Side-chain swaps in a nanobody designed against C. elegans profilin-1

The target is profilin-1 (pfn-1) from Caenorhabditis elegans.

Target sequence: MSGWNAYIDTMTAAAPSIKRCAIVGAADGSVWARTEADNVFKASEEELKTFVALFNDVTQVPAKGADIEGVHYVVPRTEESLIFGKKENTGFFAVKTKSAVLIAVYEGPNEVAAQVRKAVESMQTYLNNAGY

Starting nanobody, numbered sequentially along the chain: QVQLQESGGGLVQPGGSLRLSCAASGFTFDDYYMYWVRQAPEKGLEWVSTISSSGSYTYYKDSVKGRFTVSRDNAKNTLYLQMNSLKPEDAAQYYCAADIYESGFTDYRGQGTQVTVSS

This is the structural model for those sequences.
Amino acid sequence: MSGWNAYIDTMTAAAPSIKRCAIVGAADGSVWARTEADNVFKASEEELKTFVALFNDVTQVPAKGADIEGVHYVVPRTEESLIFGKKENTGFFAVKTKSAVLIAVYEGPNEVAAQVRKAVESMQTYLNNAGY
Amino acid sequence: QVQLQESGGGLVQPGGSLRLSCAASGFTFDDYYMYWVRQAPEKGLEWVSTISSSGSYTYYKDSVKGRFTVSRDNAKNTLYLQMNSLKPEDAAQYYCAADIYESGFTDYRGQGTQVTVSS
Repeated sequence: MSGWNAYIDTMTAAAPSIKRCAIVGAADGSVWARTEADNVFKASEEELKTFVALFNDVTQVPAKGADIEGVHYVVPRTEESLIFGKKENTGFFAVKTKSAVLIAVYEGPNEVAAQVRKAVESMQTYLNNAGY
Repeated sequence: QVQLQESGGGLVQPGGSLRLSCAASGFTFDDYYMYWVRQAPEKGLEWVSTISSSGSYTYYKDSVKGRFTVSRDNAKNTLYLQMNSLKPEDAAQYYCAADIYESGFTDYRGQGTQVTVSS
């Protein structure tokens, strides 16, 4: 099956420290797939629309921080297609593809963050190569 | 090699003040966000404060807002934490930290400095 849920499963398998994640449309924040059940990704449609718009100018994001699932994160650094947020012992990585934004929320120390980043960047590369 | 050295801890009474310092070397200090974290006996590490690379943005754990002030002097490669109105729950080993590695976030911490608040 080529459903978007398979990509959610791939990312969570590659980095088990991912607690919640989603694939959302880059233009409007519409949810294409997300973690469900005990680990449901709970972000409102309005919050996601605001969040994906941050990629229109990532240089502005460190000054404001970012909100996901009603949680405010500091954003210490960005790259052209990547936003990293931190709050206490949790964080997120978000990466943009041609058509989508991949969001992964994790818990754990900084060594865990490297695994999460690698998982989302690998999927970013895959989706870009597939035209998404 | 990266080195972080904390100092300025000590014993204070509740309501007292301390100023912690963190001397940094071995990396380009003004390129990185810096953090204060603390660890009380038999507890995990707890985030306390963050300061942006320029010092323009500061962030605090809710329980220390209004009492603690983080600052940095990039010319001296030094991070500071001014702690006022200290409470017994603030007693901990305090560490400064930086996320230096580009391939992942692995923080460096010094050996820490002990803050003890008599109860």

All structures and binding changes described here are computational predictions, not measurements.

The first step makes the swap T106L in the binder's CDR3 loop. The starting design has no reliable placement on the target, so T106 has no assignable contacts. Predicted binding is unchanged and remains poor. The leucine variant cannot be placed either, and the starting design is kept.

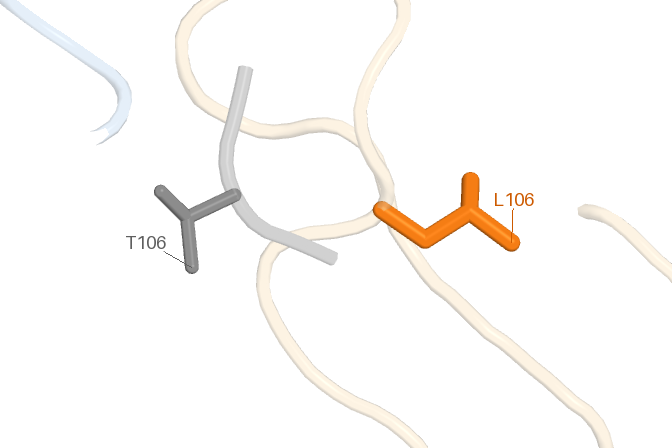
T106L, with the old binder overlaid on the new pose, the old side chain gray and the new one orange; target residues, otherwise blue, are too distant to be drawn. The close-ups each come from a single predicted structure, whose polar contacts are dashed; the text counts only contacts that most of the models share.

The second step applies Y33W/Y101H/E102D/F105W to the same unplaced design, changing CDR1 and CDR3. Predicted binding is greatly improved, and this becomes the best design so far. In the now defined complex, binder W33 rests against target R77, and D102 forms a salt bridge with that arginine. Binder W105 lies against target P76 and K86, while H101 grazes target A114. Broad tryptophan rings plausibly suit proline and the long side chains of arginine and lysine, but no single swap can be credited.

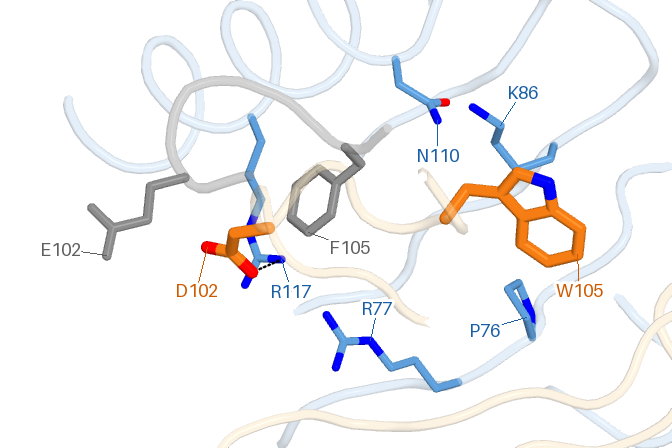
F105W and E102D with target P76, R77, K86, N110 and R117, the old binder overlaid on the new pose.

The third step, H101Y/W105F, restores the starting residues where histidine grazes target A114 and tryptophan meets target P76 and K86. The pair is predicted to destabilize the complex severely and is dropped. The binder loses its defined placement, which suggests that W33 and D102 are insufficient without H101, W105 or both.

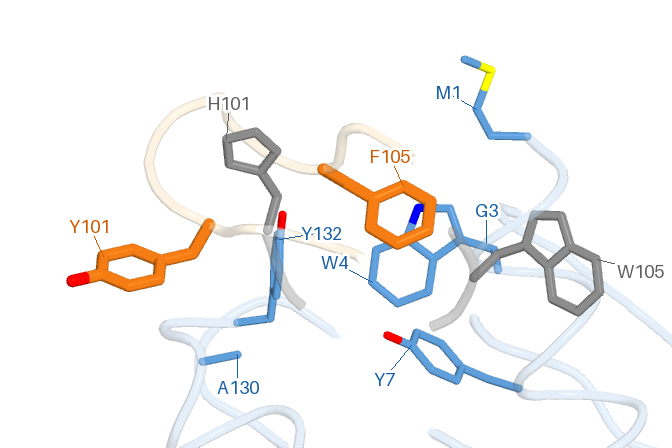
W105F and H101Y with target M1, G3, W4, Y7, A130 and Y132, the old binder overlaid on the new pose.

The fourth step is D102E/S103A/T106E. Beforehand, D102 pairs with target R77, S103 rests on target N110, and T106 makes a backbone hydrogen bond to that asparagine. Predicted binding is essentially unchanged, and the swaps are not adopted. In a shifted pose, the longer E102 forms salt bridges with target R77 and R117 and lies against A113 and A114. Binder A103 still meets target N110, which E106 only brushes. Other contacts are traded: binder W33 gains target P62, for example, while W47 loses target P62 and V74. The gains and losses may simply cancel.

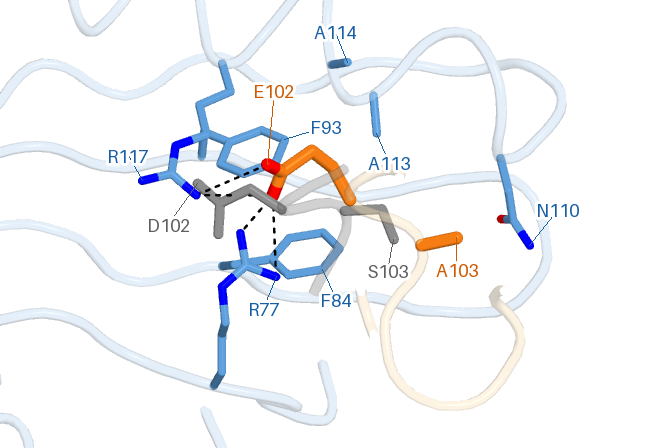
D102E and S103A with target R77, F84, F93, N110, A113, A114 and R117, the old binder overlaid on the new pose.

The fifth step, W105Y, replaces only the tryptophan lying against target P76 and K86. This variant is predicted to bind far more weakly and is discarded. It has no dependable binding position, perhaps because the smaller ring, tipped with a polar hydroxyl, cannot cover the surface that the indole does.

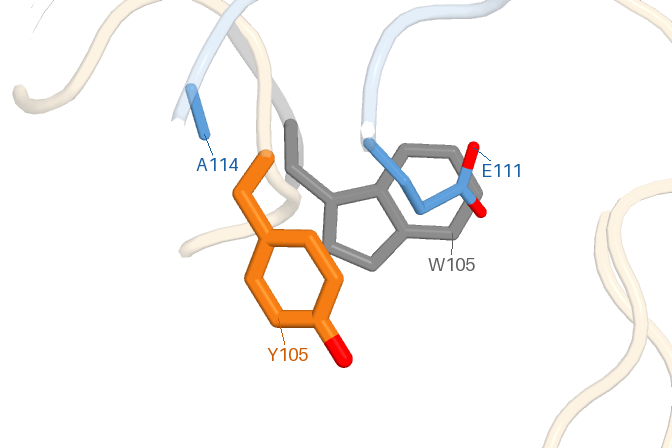
W105Y with target E111 and A114, the old binder overlaid on the new pose.

In the sixth step, I100D/S103A changes an isoleucine with no consistent target contact and the serine beside target N110. Predicted binding is sharply reduced, so neither swap is kept. The binder's placement again becomes uncertain. Because S103A is tolerated in the fourth step's combination, suspicion falls on I100D, whose charge may disturb nonpolar packing that shapes CDR3.

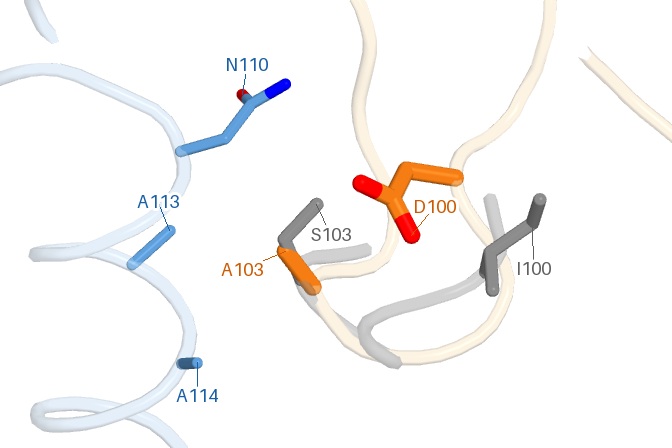
S103A and I100D with target N110, A113 and A114.

The seventh step, Y57R, replaces a CDR2 tyrosine that makes no lasting contact with the target. The swap is predicted to stabilize the complex and joins the best design so far. R57 only skims target T59 and T78, contacts too slight to explain the gain.

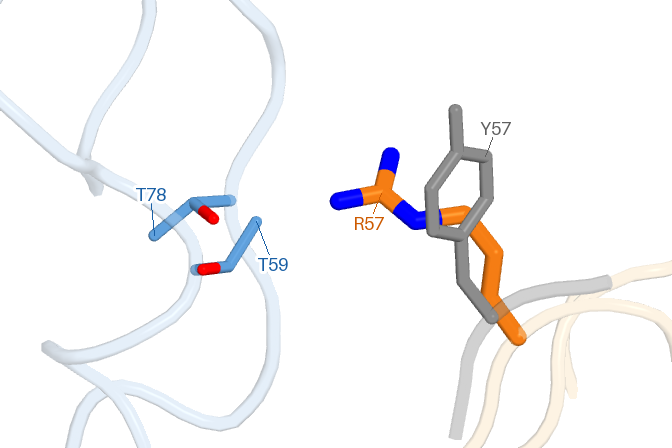
Y57R with target T59 and T78.

The eighth step is W33Y/D102Q/T106S. At this stage W33 rests on target R77, D102 forms salt bridges with target R77 and R117 while lying near the like-charged E79, and T106 brushes target N110. The variant is predicted to bind more weakly and is set aside. Y33 still meets target R77 and S106 grazes target K86 and N110, but Q102 offers only a backbone hydrogen bond to target R117. Binder H101 and W105 gain contacts with target E111 and V74, respectively. The lost negative charge or the smaller ring at 33 may outweigh these additions, though neither is tested alone.

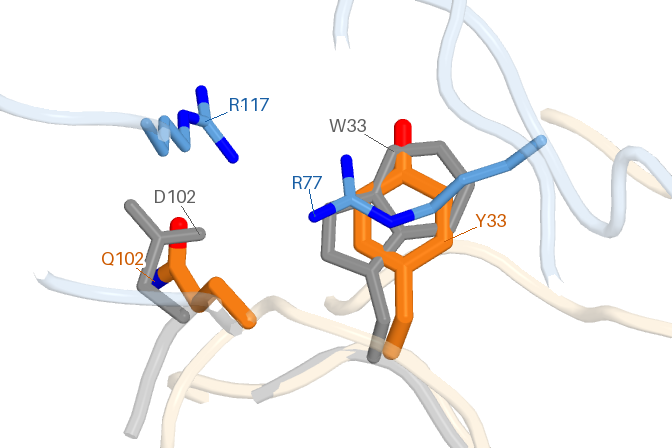
D102Q and W33Y with target R77 and R117.

The ninth step makes W105F by itself, with the tryptophan now resting mainly on target K86. Predicted binding is reduced, and W105 stays. The complex remains defined, but F105 contacts target P76 in place of K86. Since tyrosine also fares worse here, the position probably benefits from the size of the indole and not just its aromatic character.

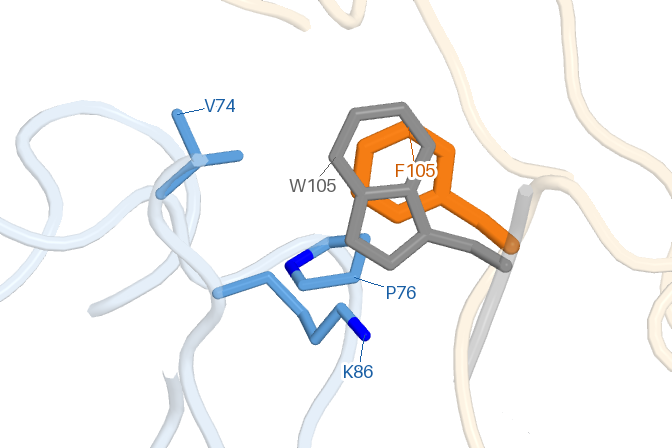
W105F with target V74, P76 and K86.

The tenth step, S103V, alters a serine that now sits against N110, A113 and A114 on a target helix. The result is predicted to bind much more tightly and becomes the best design so far. V103 keeps those contacts, reaches target F93 on a nearby strand and makes a backbone hydrogen bond to target K86. Binder T50 also settles against target R77. The branched, nonpolar valine likely fills the space between helix and strand better than serine does.

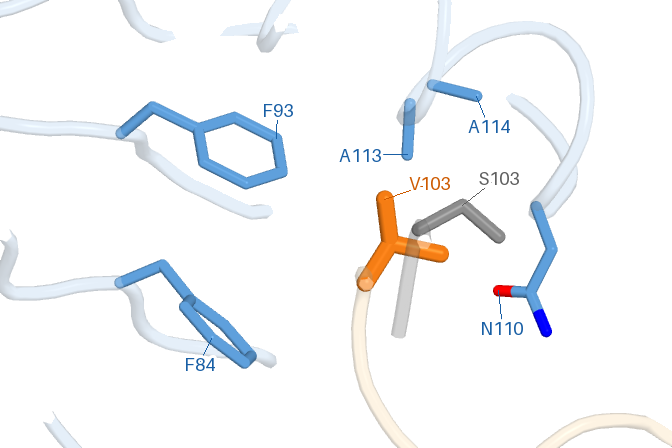
S103V with target F84, F93, N110, A113 and A114.

The eleventh step, A98T/D99E, changes an alanine without a regular target partner and an aspartate paired with target R77. It leaves predicted binding about the same and is not carried forward. T98 also lacks a partner, and E99 preserves the salt bridge, so the conserved charge may account for the outcome. Binder D62 and H101 gain contacts with target A63 and A114, respectively, while binder T50 loses its packing against target P76.

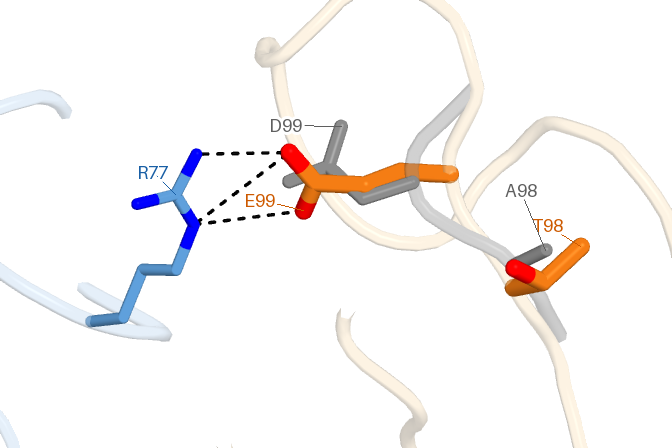
D99E and A98T with target R77.

The twelfth step, S52D/D99E, changes the same aspartate at target R77 together with a CDR2 serine that has no persistent target contact. Predicted binding is improved, and both swaps enter the best design so far. E99 holds the salt bridge, and D52 finds no stable partner. Binder H101 gains packing against target A114, T50 loses packing against target P76, and binder Y35 and D102 lose their hydrogen bond and salt bridge to target R77. Comparison with the preceding step points toward S52D, unless A98T masked a benefit of E99. The contacts do not explain the improvement.

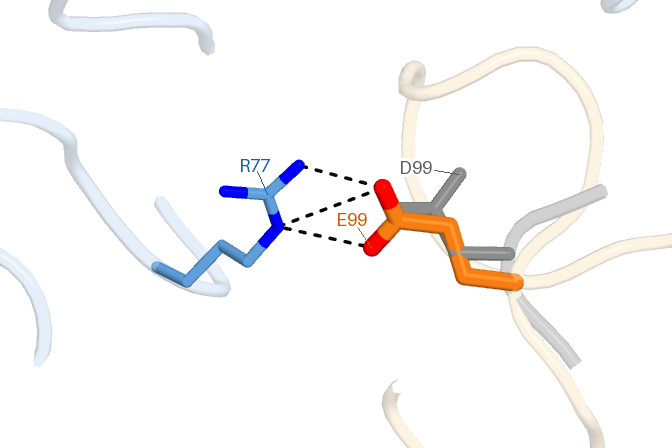
D99E with target R77.

The thirteenth step, I100E, replaces the CDR3 isoleucine that has no consistent contact with the target. This swap is predicted to destabilize the complex greatly and is rejected. No reliable placement remains. Both acidic replacements at 100 coincide with this loss, supporting the inference that isoleucine helps hold the loop in shape.

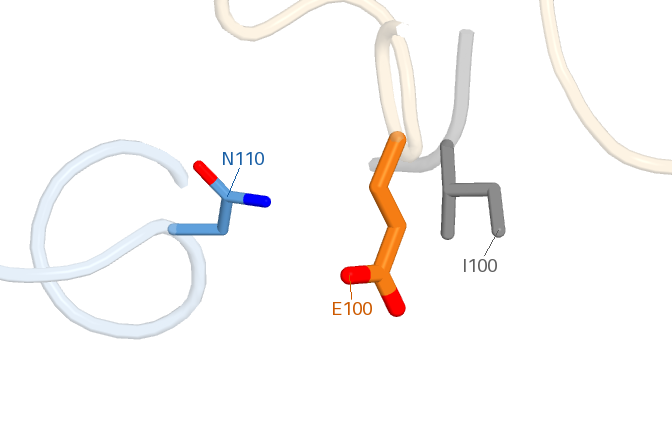
I100E with target N110.

The fourteenth step is T50V/V103R/T106L. T50 hydrogen-bonds to the backbone of target P76 and leans on R77, V103 nestles among target F93, N110, A113, A114 and R117, and T106 brushes target N110. Predicted binding is greatly reduced, and the swaps are dropped. The binder can no longer be placed with confidence. Arginine may be too long and too positive for the site near target R117, and valine at 50 lacks threonine's hydroxyl, but the effects cannot be separated.

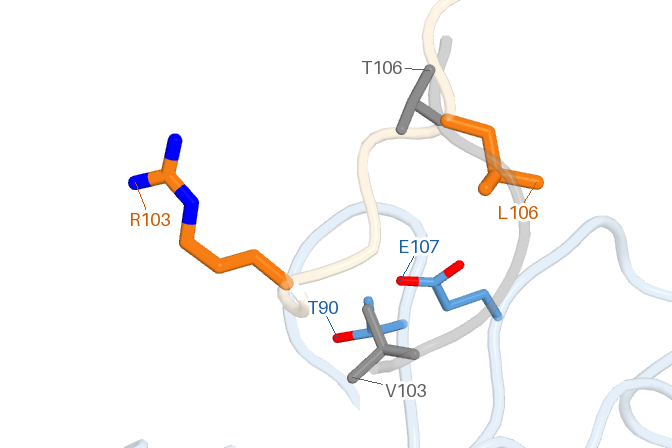
V103R and T106L with target T90 and E107, the old binder overlaid on the new pose.

The best design overall comes from the twelfth step. It carries Y33W/S52D/Y57R/D99E/Y101H/E102D/S103V/F105W, has a confidently modelled interface, and is predicted to bind far more tightly than the starting nanobody.

Final sequence: QVQLQESGGGLVQPGGSLRLSCAASGFTFDDYWMYWVRQAPEKGLEWVSTIDSSGSRTYYKDSVKGRFTVSRDNAKNTLYLQMNSLKPEDAAQYYCAAEIHDVGWTDYRGQGTQVTVSS

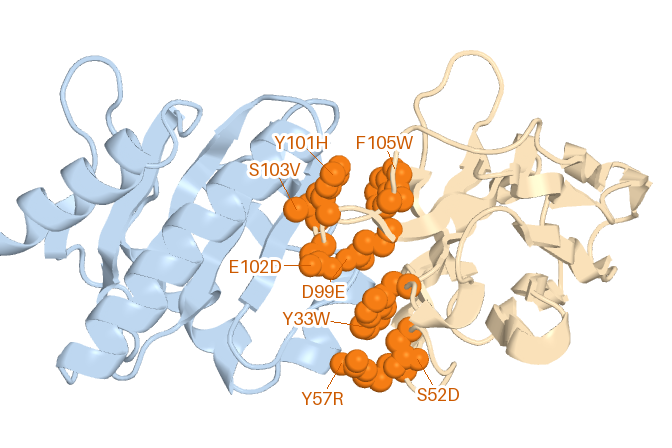
The whole final complex, with the target pale blue, the binder pale orange and side chains that differ from the start as orange spheres.

The predictions favor a binder that covers the target strand around P76 and R77 and sets CDR3 against the helix bearing N110 to R117. The clearest preferences are tryptophan at binder position 105, spanning target P76 and K86, and a compact nonpolar valine at 103, beside target F93, A113 and A114. Target R77 is met by an acidic residue at binder position 99, either aspartate or glutamate, and by the rings of binder W33 and Y59. Binder Y35, W47 and T50 surround target P76, binder H101 lies on the helix, and framework D62 pairs with target K64, although these roles are not tested singly. In the binder, R57 and, less certainly, D52 are also favored without a clear contact explanation.

The predictions disfavor smaller aromatic rings at binder position 105 and an acid in place of I100, even though that isoleucine makes no consistent target contact. On the weaker evidence of combined swaps, they also favor keeping binder W33, T50 and an acid at 102, and avoiding a long, positively charged side chain at 103.